Designing a minibinder against holo-[acyl-carrier-protein] synthase

The target is holo-[acyl-carrier-protein] synthase from Gammaproteobacteria, the enzyme that attaches the phosphopantetheine arm to acyl carrier protein. Its site is a mostly helical surface, bordered by a strand and loops, where charged side chains surround a hydrophobic patch.

Target sequence: MAIWGLGTDIVEVARIEQSLARGNSLVKRVLTPKEQEEMTASVDEAAFLAKRFAAKEACSKAFGRGISAGLSFQHMQVVHNEYGKPEWHFTETAAQWVKEQGISGSHLSISDEKHYAVATVILETD

The starting binder has 92 residues: VRLLTAREAKRLALRIMREYLARLRERGDERADDFNVAAFEEMENPTLDDVFFILWLFLNRYKLDDYLYTEEDEENPTEELFDRIFDAVRER

At the outset, the binder's third helix lies across the target's Ile16, Leu26, Phe53 and Phe73, while acidic binder residues pair with the target's Arg15, Arg22 and Arg29. All structures and outcomes here are computed predictions, untested by experiment. Every change is made in the binder, and each variant is built on the running best and compared with it.

What happens with D65S+D66F, in the fourth helix? Predicted affinity stays about level, so the starting design remains the running best. The binder's Asp65 gives up its salt bridge with the target's Arg15, which serine only grazes. Phe66 packs against that arginine, replacing an aspartate that sat near the target's like-charged Glu12. The pose shifts, and gains and losses may simply cancel.

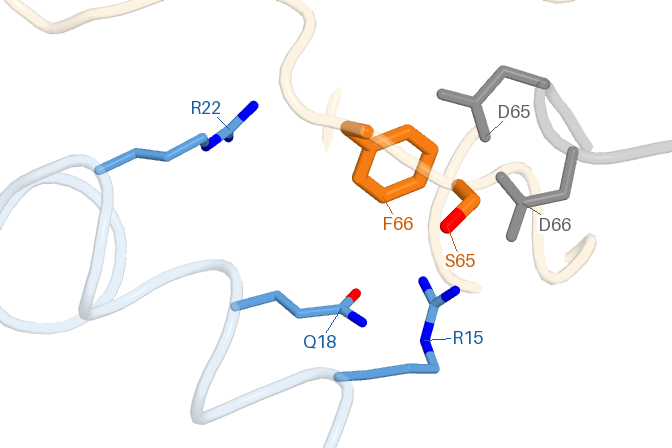
D65S+D66F near the target's Arg15, Gln18 and Arg22, with the old binder laid onto the new pose, old side chains gray, new ones orange and target residues blue. The close-ups each come from a single predicted structure, whose polar contacts are dashed; only those that persist from model to model count as bonds in the text.

How does D50Q, in the third helix, fare? Predicted binding is weaker, and the change is dropped. The binder's Asp50 formed a salt bridge with the target's Arg29, and with the longer, neutral glutamine the model cannot place the binder confidently. A short acidic side chain seems to help set the pose.

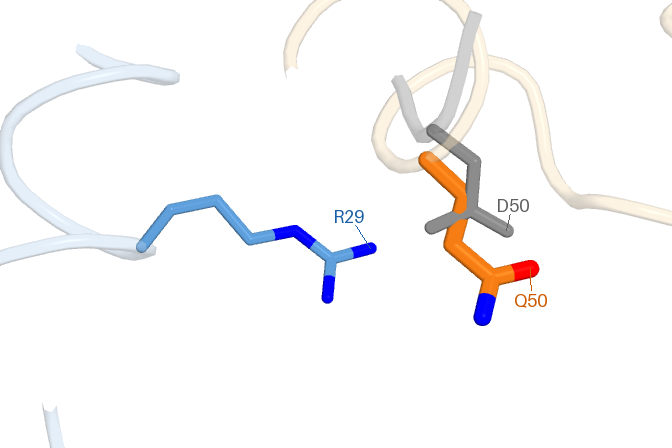
D50Q beside the target's Arg29.

What about E79S, in the fifth helix? The calculation shows no real preference, and the running best stays. The binder's Glu79 made a salt bridge with the target's Arg22, and serine makes a hydrogen bond to it instead. Packing also appears on the target's Val30 and Gly23. This particular charge looks dispensable.

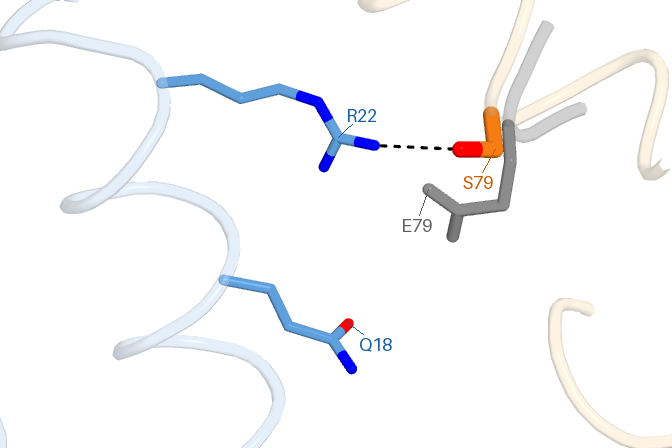
E79S with the target's Gln18 and Arg22.

What does F82D do in the same helix? Predicted affinity is essentially unchanged, and the variant is not kept. The binder's Phe82 rested against the target's Arg22. An aspartate could in principle pair with that arginine, but this one finds no lasting partner as the pose shifts. The ring apparently contributes little.

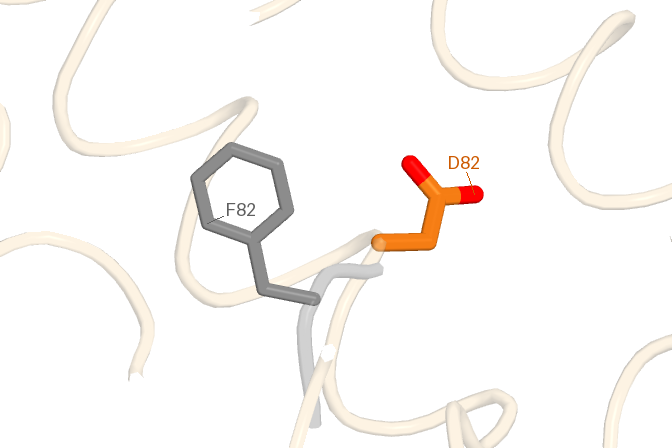
F82D, with the old binder laid onto the new pose and no target residue close enough to draw.

Where does D49S+D50S take the third helix? It is predicted to diminish binding greatly, and is discarded. Both binder aspartates paired with the target's Arg29, and Asp49 also hydrogen-bonded to the target's Ser25. The serines leave no trustworthy pose. The drop exceeds that for D50Q, suggesting that Asp49 matters too, though it is not changed alone.

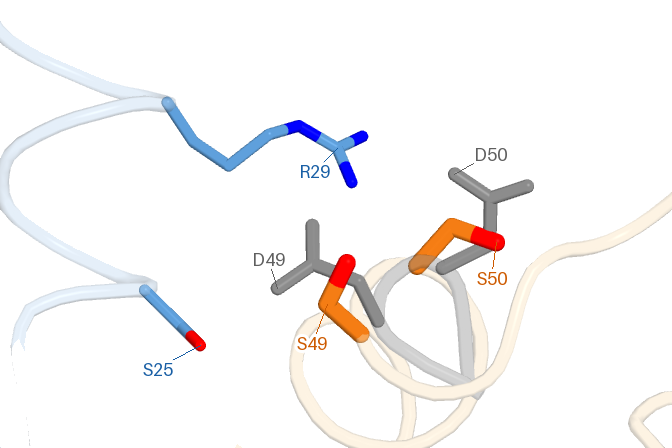
D49S+D50S laid onto the earlier pose, by the target's Ser25 and Arg29.

And D83W, in the fifth helix? Predicted affinity falls, so the running best stands. The binder's Asp83 formed a salt bridge with the target's Arg22, and with tryptophan the docking becomes uncertain. Either the missing charge or the added bulk could be responsible.

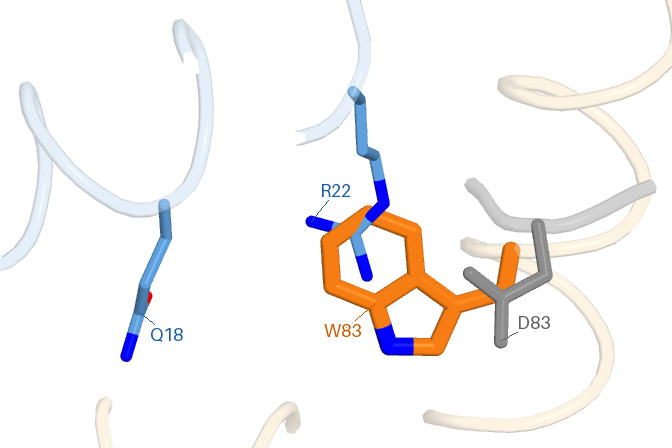
D83W laid onto the earlier pose, near the target's Gln18 and Arg22.

What comes of W56F+N60H, in the third helix? Predicted binding is stronger, and this becomes the running best. The binder's Trp56 packed on the target's Arg15, Ile16, Leu26 and Phe53. The smaller Phe56 keeps Leu26 and Phe53 and adds Ser19. His60 still meets the target's Phe53, as asparagine did, but trades Arg15 for Val11 on the strand. The pose shifts, so the two rings may seat the helix better, though neither can take the credit alone.

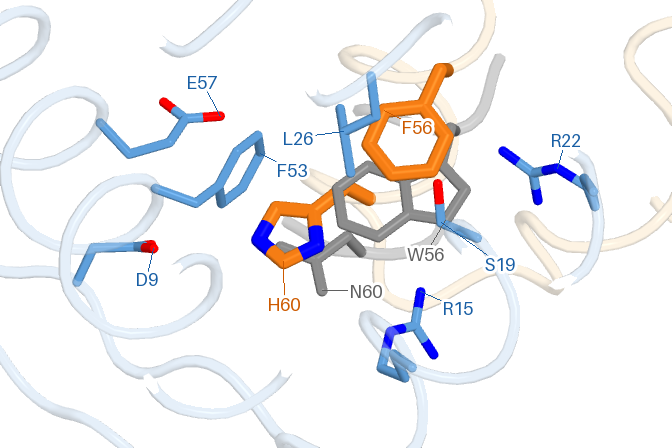
W56F+N60H among the target's Asp9, Arg15, Ser19, Leu26 and Phe53.

How does F40L+L57H, in the second and third helices, compare? The calculation disfavors it, and it is set aside. The binder's Phe40 only brushed the target's Ser68, and leucine makes no steady contact. Leu57 sat against the target's Phe53, Ile67 and Phe73. Histidine keeps the latter two but turns from Phe53 to a hydrogen bond with the target's Glu57. A polar ring may suit this greasy spot poorly, although F40L could also contribute.

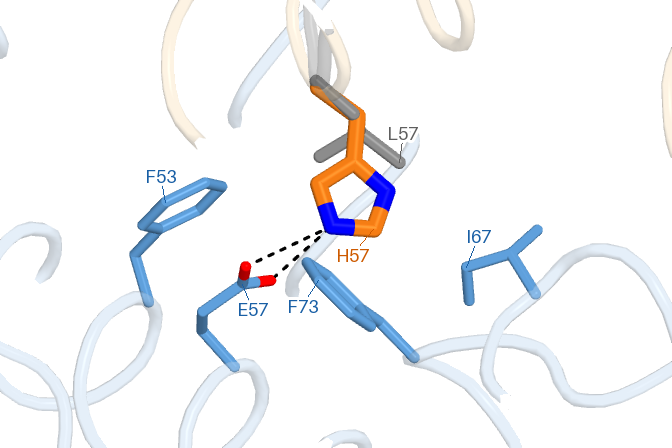
L57H among the target's Phe53, Glu57, Ile67 and Phe73.

What is the effect of F53L, also in the third helix? Predicted affinity falls, and the change is not kept. The binder's Phe53 packed on the target's Arg29 and Val30, whereas leucine reaches only Arg29. The binder's Tyr69 also loses a backbone hydrogen bond to the target's Arg22. A shorter, branched side chain probably covers this surface less well.

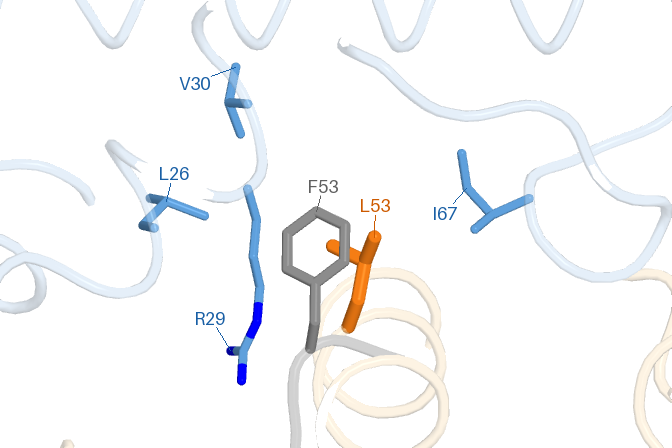
F53L with the target's Leu26, Arg29, Val30 and Ile67.

What follows from E71S+E74M, in the loop after the fourth helix? The pair is predicted to boost binding and is carried forward. The binder's Glu71 touched the target's Gly23 and hydrogen-bonded to the backbone of Asn24, while Glu74 hydrogen-bonded to the target's Ser25. Both replacements pack instead on the target's Arg22, whose long stem offers nonpolar surface. In the shifted pose, the binder's Asp49 regains a hydrogen bond to Ser25 and His60 forms one with the target's Asp9. The benefit may come from this wider rearrangement.

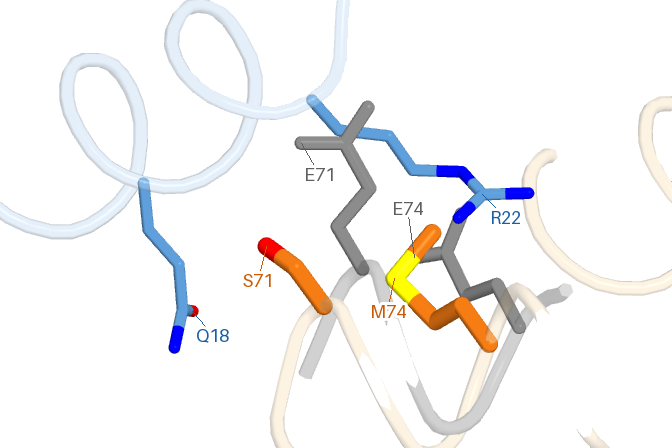
E71S+E74M near the target's Gln18 and Arg22, with the old binder laid onto the new pose.

How does K63E+M74Q, in the loops flanking the fourth helix, turn out? Predicted binding is weaker, and the running best is retained. The binder's Lys63 made a salt bridge with the target's Asp9 and a hydrogen bond to the backbone of Ile10. Glutamate keeps neither and just grazes the target's Arg15. Gln74 leaves the target's Arg22 for Ser25, the partner glutamate once had, and the pose shifts. Charge reversal near Asp9 and lost methionine packing are both plausible causes.

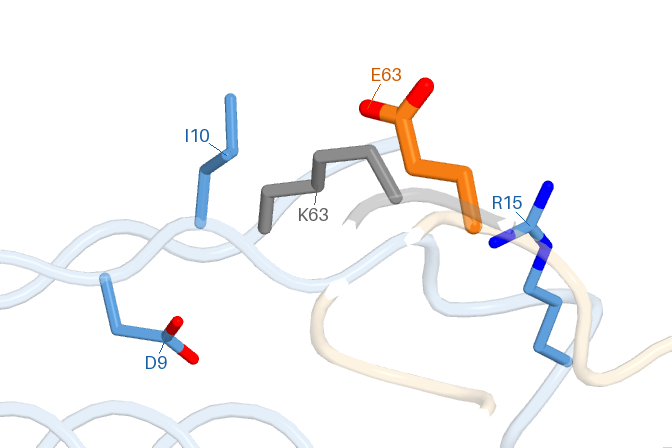
K63E beside the target's Asp9, Ile10 and Arg15.

What does L59G do to the third helix? Predicted affinity rises, making this the running best. The binder's Leu59 had no steady target contact, and glycine hardly meets the target's Arg15. Elsewhere, the binder's Phe56 gains packing on the target's Ser19 and Asp66 pairs with the target's Arg22, while Lys63 loses its bridge to Asp9. Glycine usually destabilizes a helix, and its own contacts do not explain the gain; removing bulk may let its neighbors settle differently.

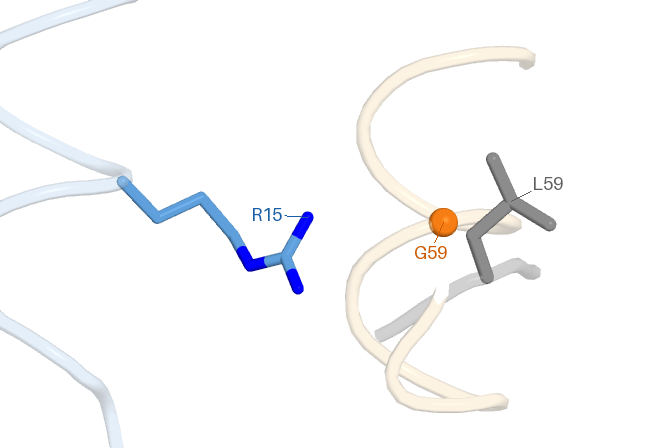
L59G next to the target's Arg15.

What about F53M+Y67A, in the third and fourth helices? The calculation favors it, and it takes over as the running best. The binder's Phe53 lay on the target's Leu26, Arg29 and Phe73, and Met53 covers Ser25, Leu26 and Arg29. Position 67 has no steady target contact before or after. The pose shifts: the binder's Asp49 and Asp50 lose their bridges to Arg29, and Asp49 pairs with the target's Arg22. Long, flexible methionine may fit where leucine did not, but Y67A could be acting indirectly.

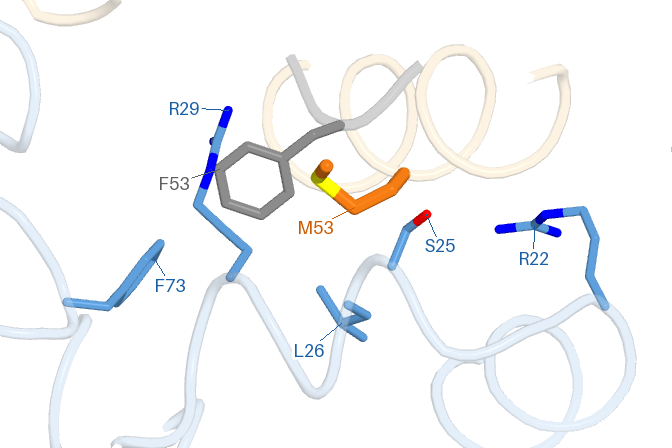
F53M among the target's Arg22, Ser25, Leu26, Arg29 and Phe73.

How does L57Y+D66E, in those same helices, fare? Predicted affinity falls sharply, and the pair is dropped. The binder's Leu57 packed on the target's Leu26, Arg29, Phe53 and Phe73, but tyrosine keeps only the phenylalanines. The binder's Arg61 also loses its hydrogen bond to the target's Ser60. Neither acid at position 66 holds a steady contact, so tyrosine is the likelier cause. Like histidine earlier, it puts a polar ring in a hydrophobic spot.

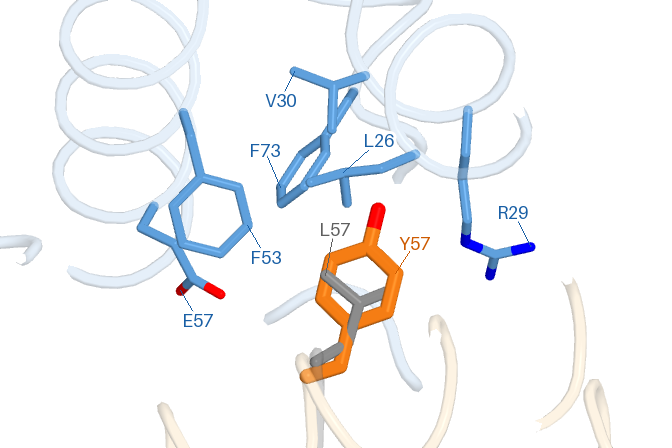
L57Y with the target's Leu26, Arg29, Phe53 and Phe73.

What happens with F52I+I54V, in the third helix? Predicted binding is much weaker, and the running best holds. The binder's Phe52 rested on the target's Arg22, and Ile54 lightly touched the target's Arg29. The variant docks differently, with Ile52 on Arg29 and Val54 on the target's Ile67. The ring against Arg22 may have helped hold the helix in register.

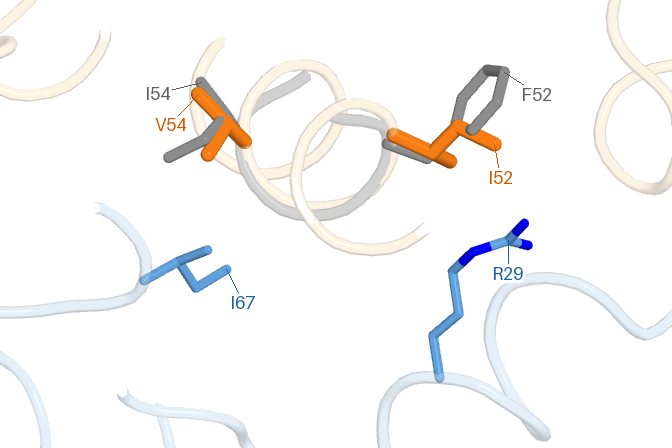
F52I+I54V by the target's Arg29 and Ile67, with the old binder laid onto the new pose.

And D50N+F52L, along the same stretch? The calculation strongly disfavors it, so it is not kept. The binder's Asp50 hydrogen-bonded to the target's Ser25 through both side chain and backbone. Again the binder adopts a different pose, with Asn50 on the target's Ile67 and Leu52 barely reaching Arg29, having left Arg22. Either change could be responsible, since both positions have fared poorly in earlier variants.

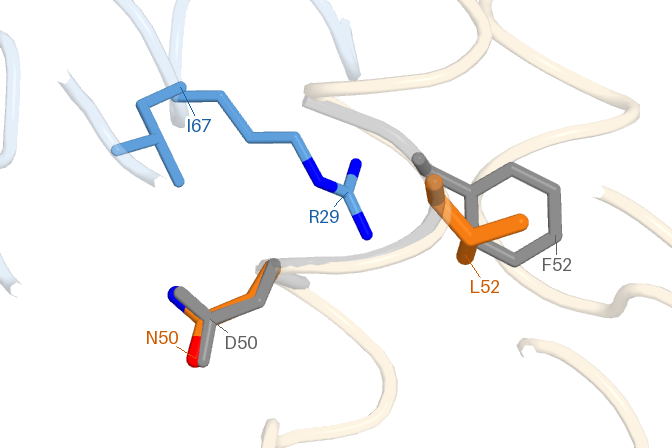
D50N+F52L by the target's Arg29 and Ile67, with the old binder laid onto the new pose.

What does Y69W do, just past the fourth helix? Predicted affinity falls steeply, and tyrosine stays. The binder's Tyr69 packed on the target's Arg15 and Gln18, while tryptophan finds no lasting contact. The binder's Asp65 also cedes its packing and salt bridge with Arg15 to Asp66. The larger ring probably cannot occupy the space that tyrosine fills.

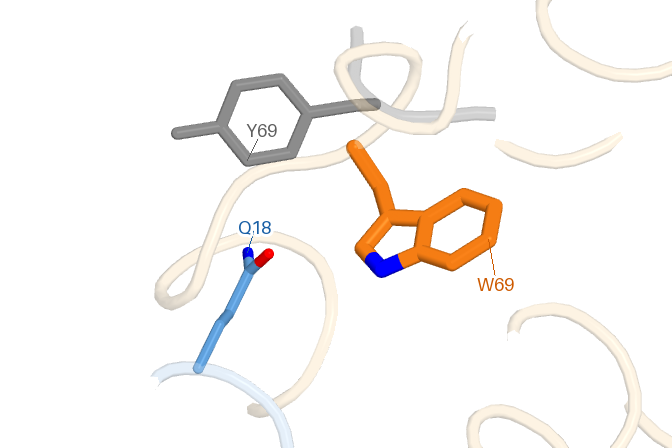
Y69W near the target's Gln18, with the old binder laid onto the new pose.

What comes of R61I+D65I, in the third and fourth helices? It is predicted to diminish binding severely, and is discarded. The binder's Arg61 paired with the target's Glu57 and hydrogen-bonded to Ser60, while Asp65 held the target's Arg15 by salt bridge, packing and a backbone hydrogen bond. Isoleucine side chains can supply neither charge nor hydrogen bonds, and no reliable pose emerges. Losing Asp65 was tolerated earlier, which points toward Arg61, but that involved serine and another pose.

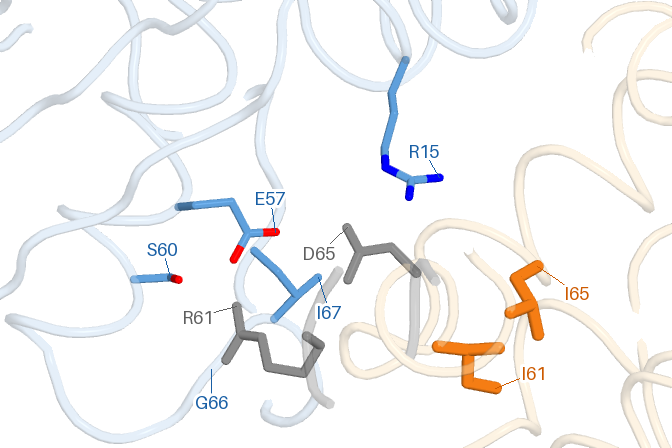
R61I+D65I laid onto the earlier pose, near the target's Arg15, Glu57 and Ser60.

The best design overall carries F53M+W56F+L59G+N60H+Y67A+E71S+E74M. Its predicted binding is far stronger than that of the starting design, and its interface is modelled with confidence.

Final sequence: VRLLTAREAKRLALRIMREYLARLRERGDERADDFNVAAFEEMENPTLDDVFMILFLFGHRYKLDDALYTSEDMENPTEELFDRIFDAVRER

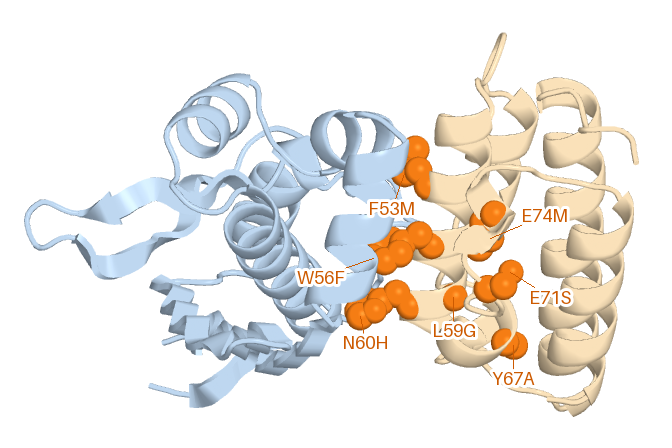
The whole final complex, with the target pale blue, the binder pale orange and side chains that differ from the start as orange spheres.

What, then, does this target want? The predictions favor a third helix that lays nonpolar side chains over the target's Ile16, Leu26, Phe53 and Phe73 and the stem of Arg29: methionine at binder position 53, phenylalanine at 56 and leucine at 57. Histidine at 60 extends this face to the target's Asp9 and Val11, with glycine favored beside it at 59. Several of these choices arrived in pairs, so their separate worth is uncertain.

Around that core, the predictions favor aspartates at binder positions 49 and 50, both hydrogen-bonding to the target's Ser25, with Asp49 also pairing with Arg22. They favor phenylalanine at 52 against Arg22, arginine at 61 for the target's Glu57 and Ser60, and aspartate at 65 with tyrosine at 69 against the target's Arg15.

They disfavor neutral replacements for Asp50, leucine at 53, and tryptophan at 69 or, in the starting pose, at 83. On the evidence of paired changes, they also argue against polar rings at 57, branched aliphatic side chains at 52, and isoleucines at 61 and 65 together.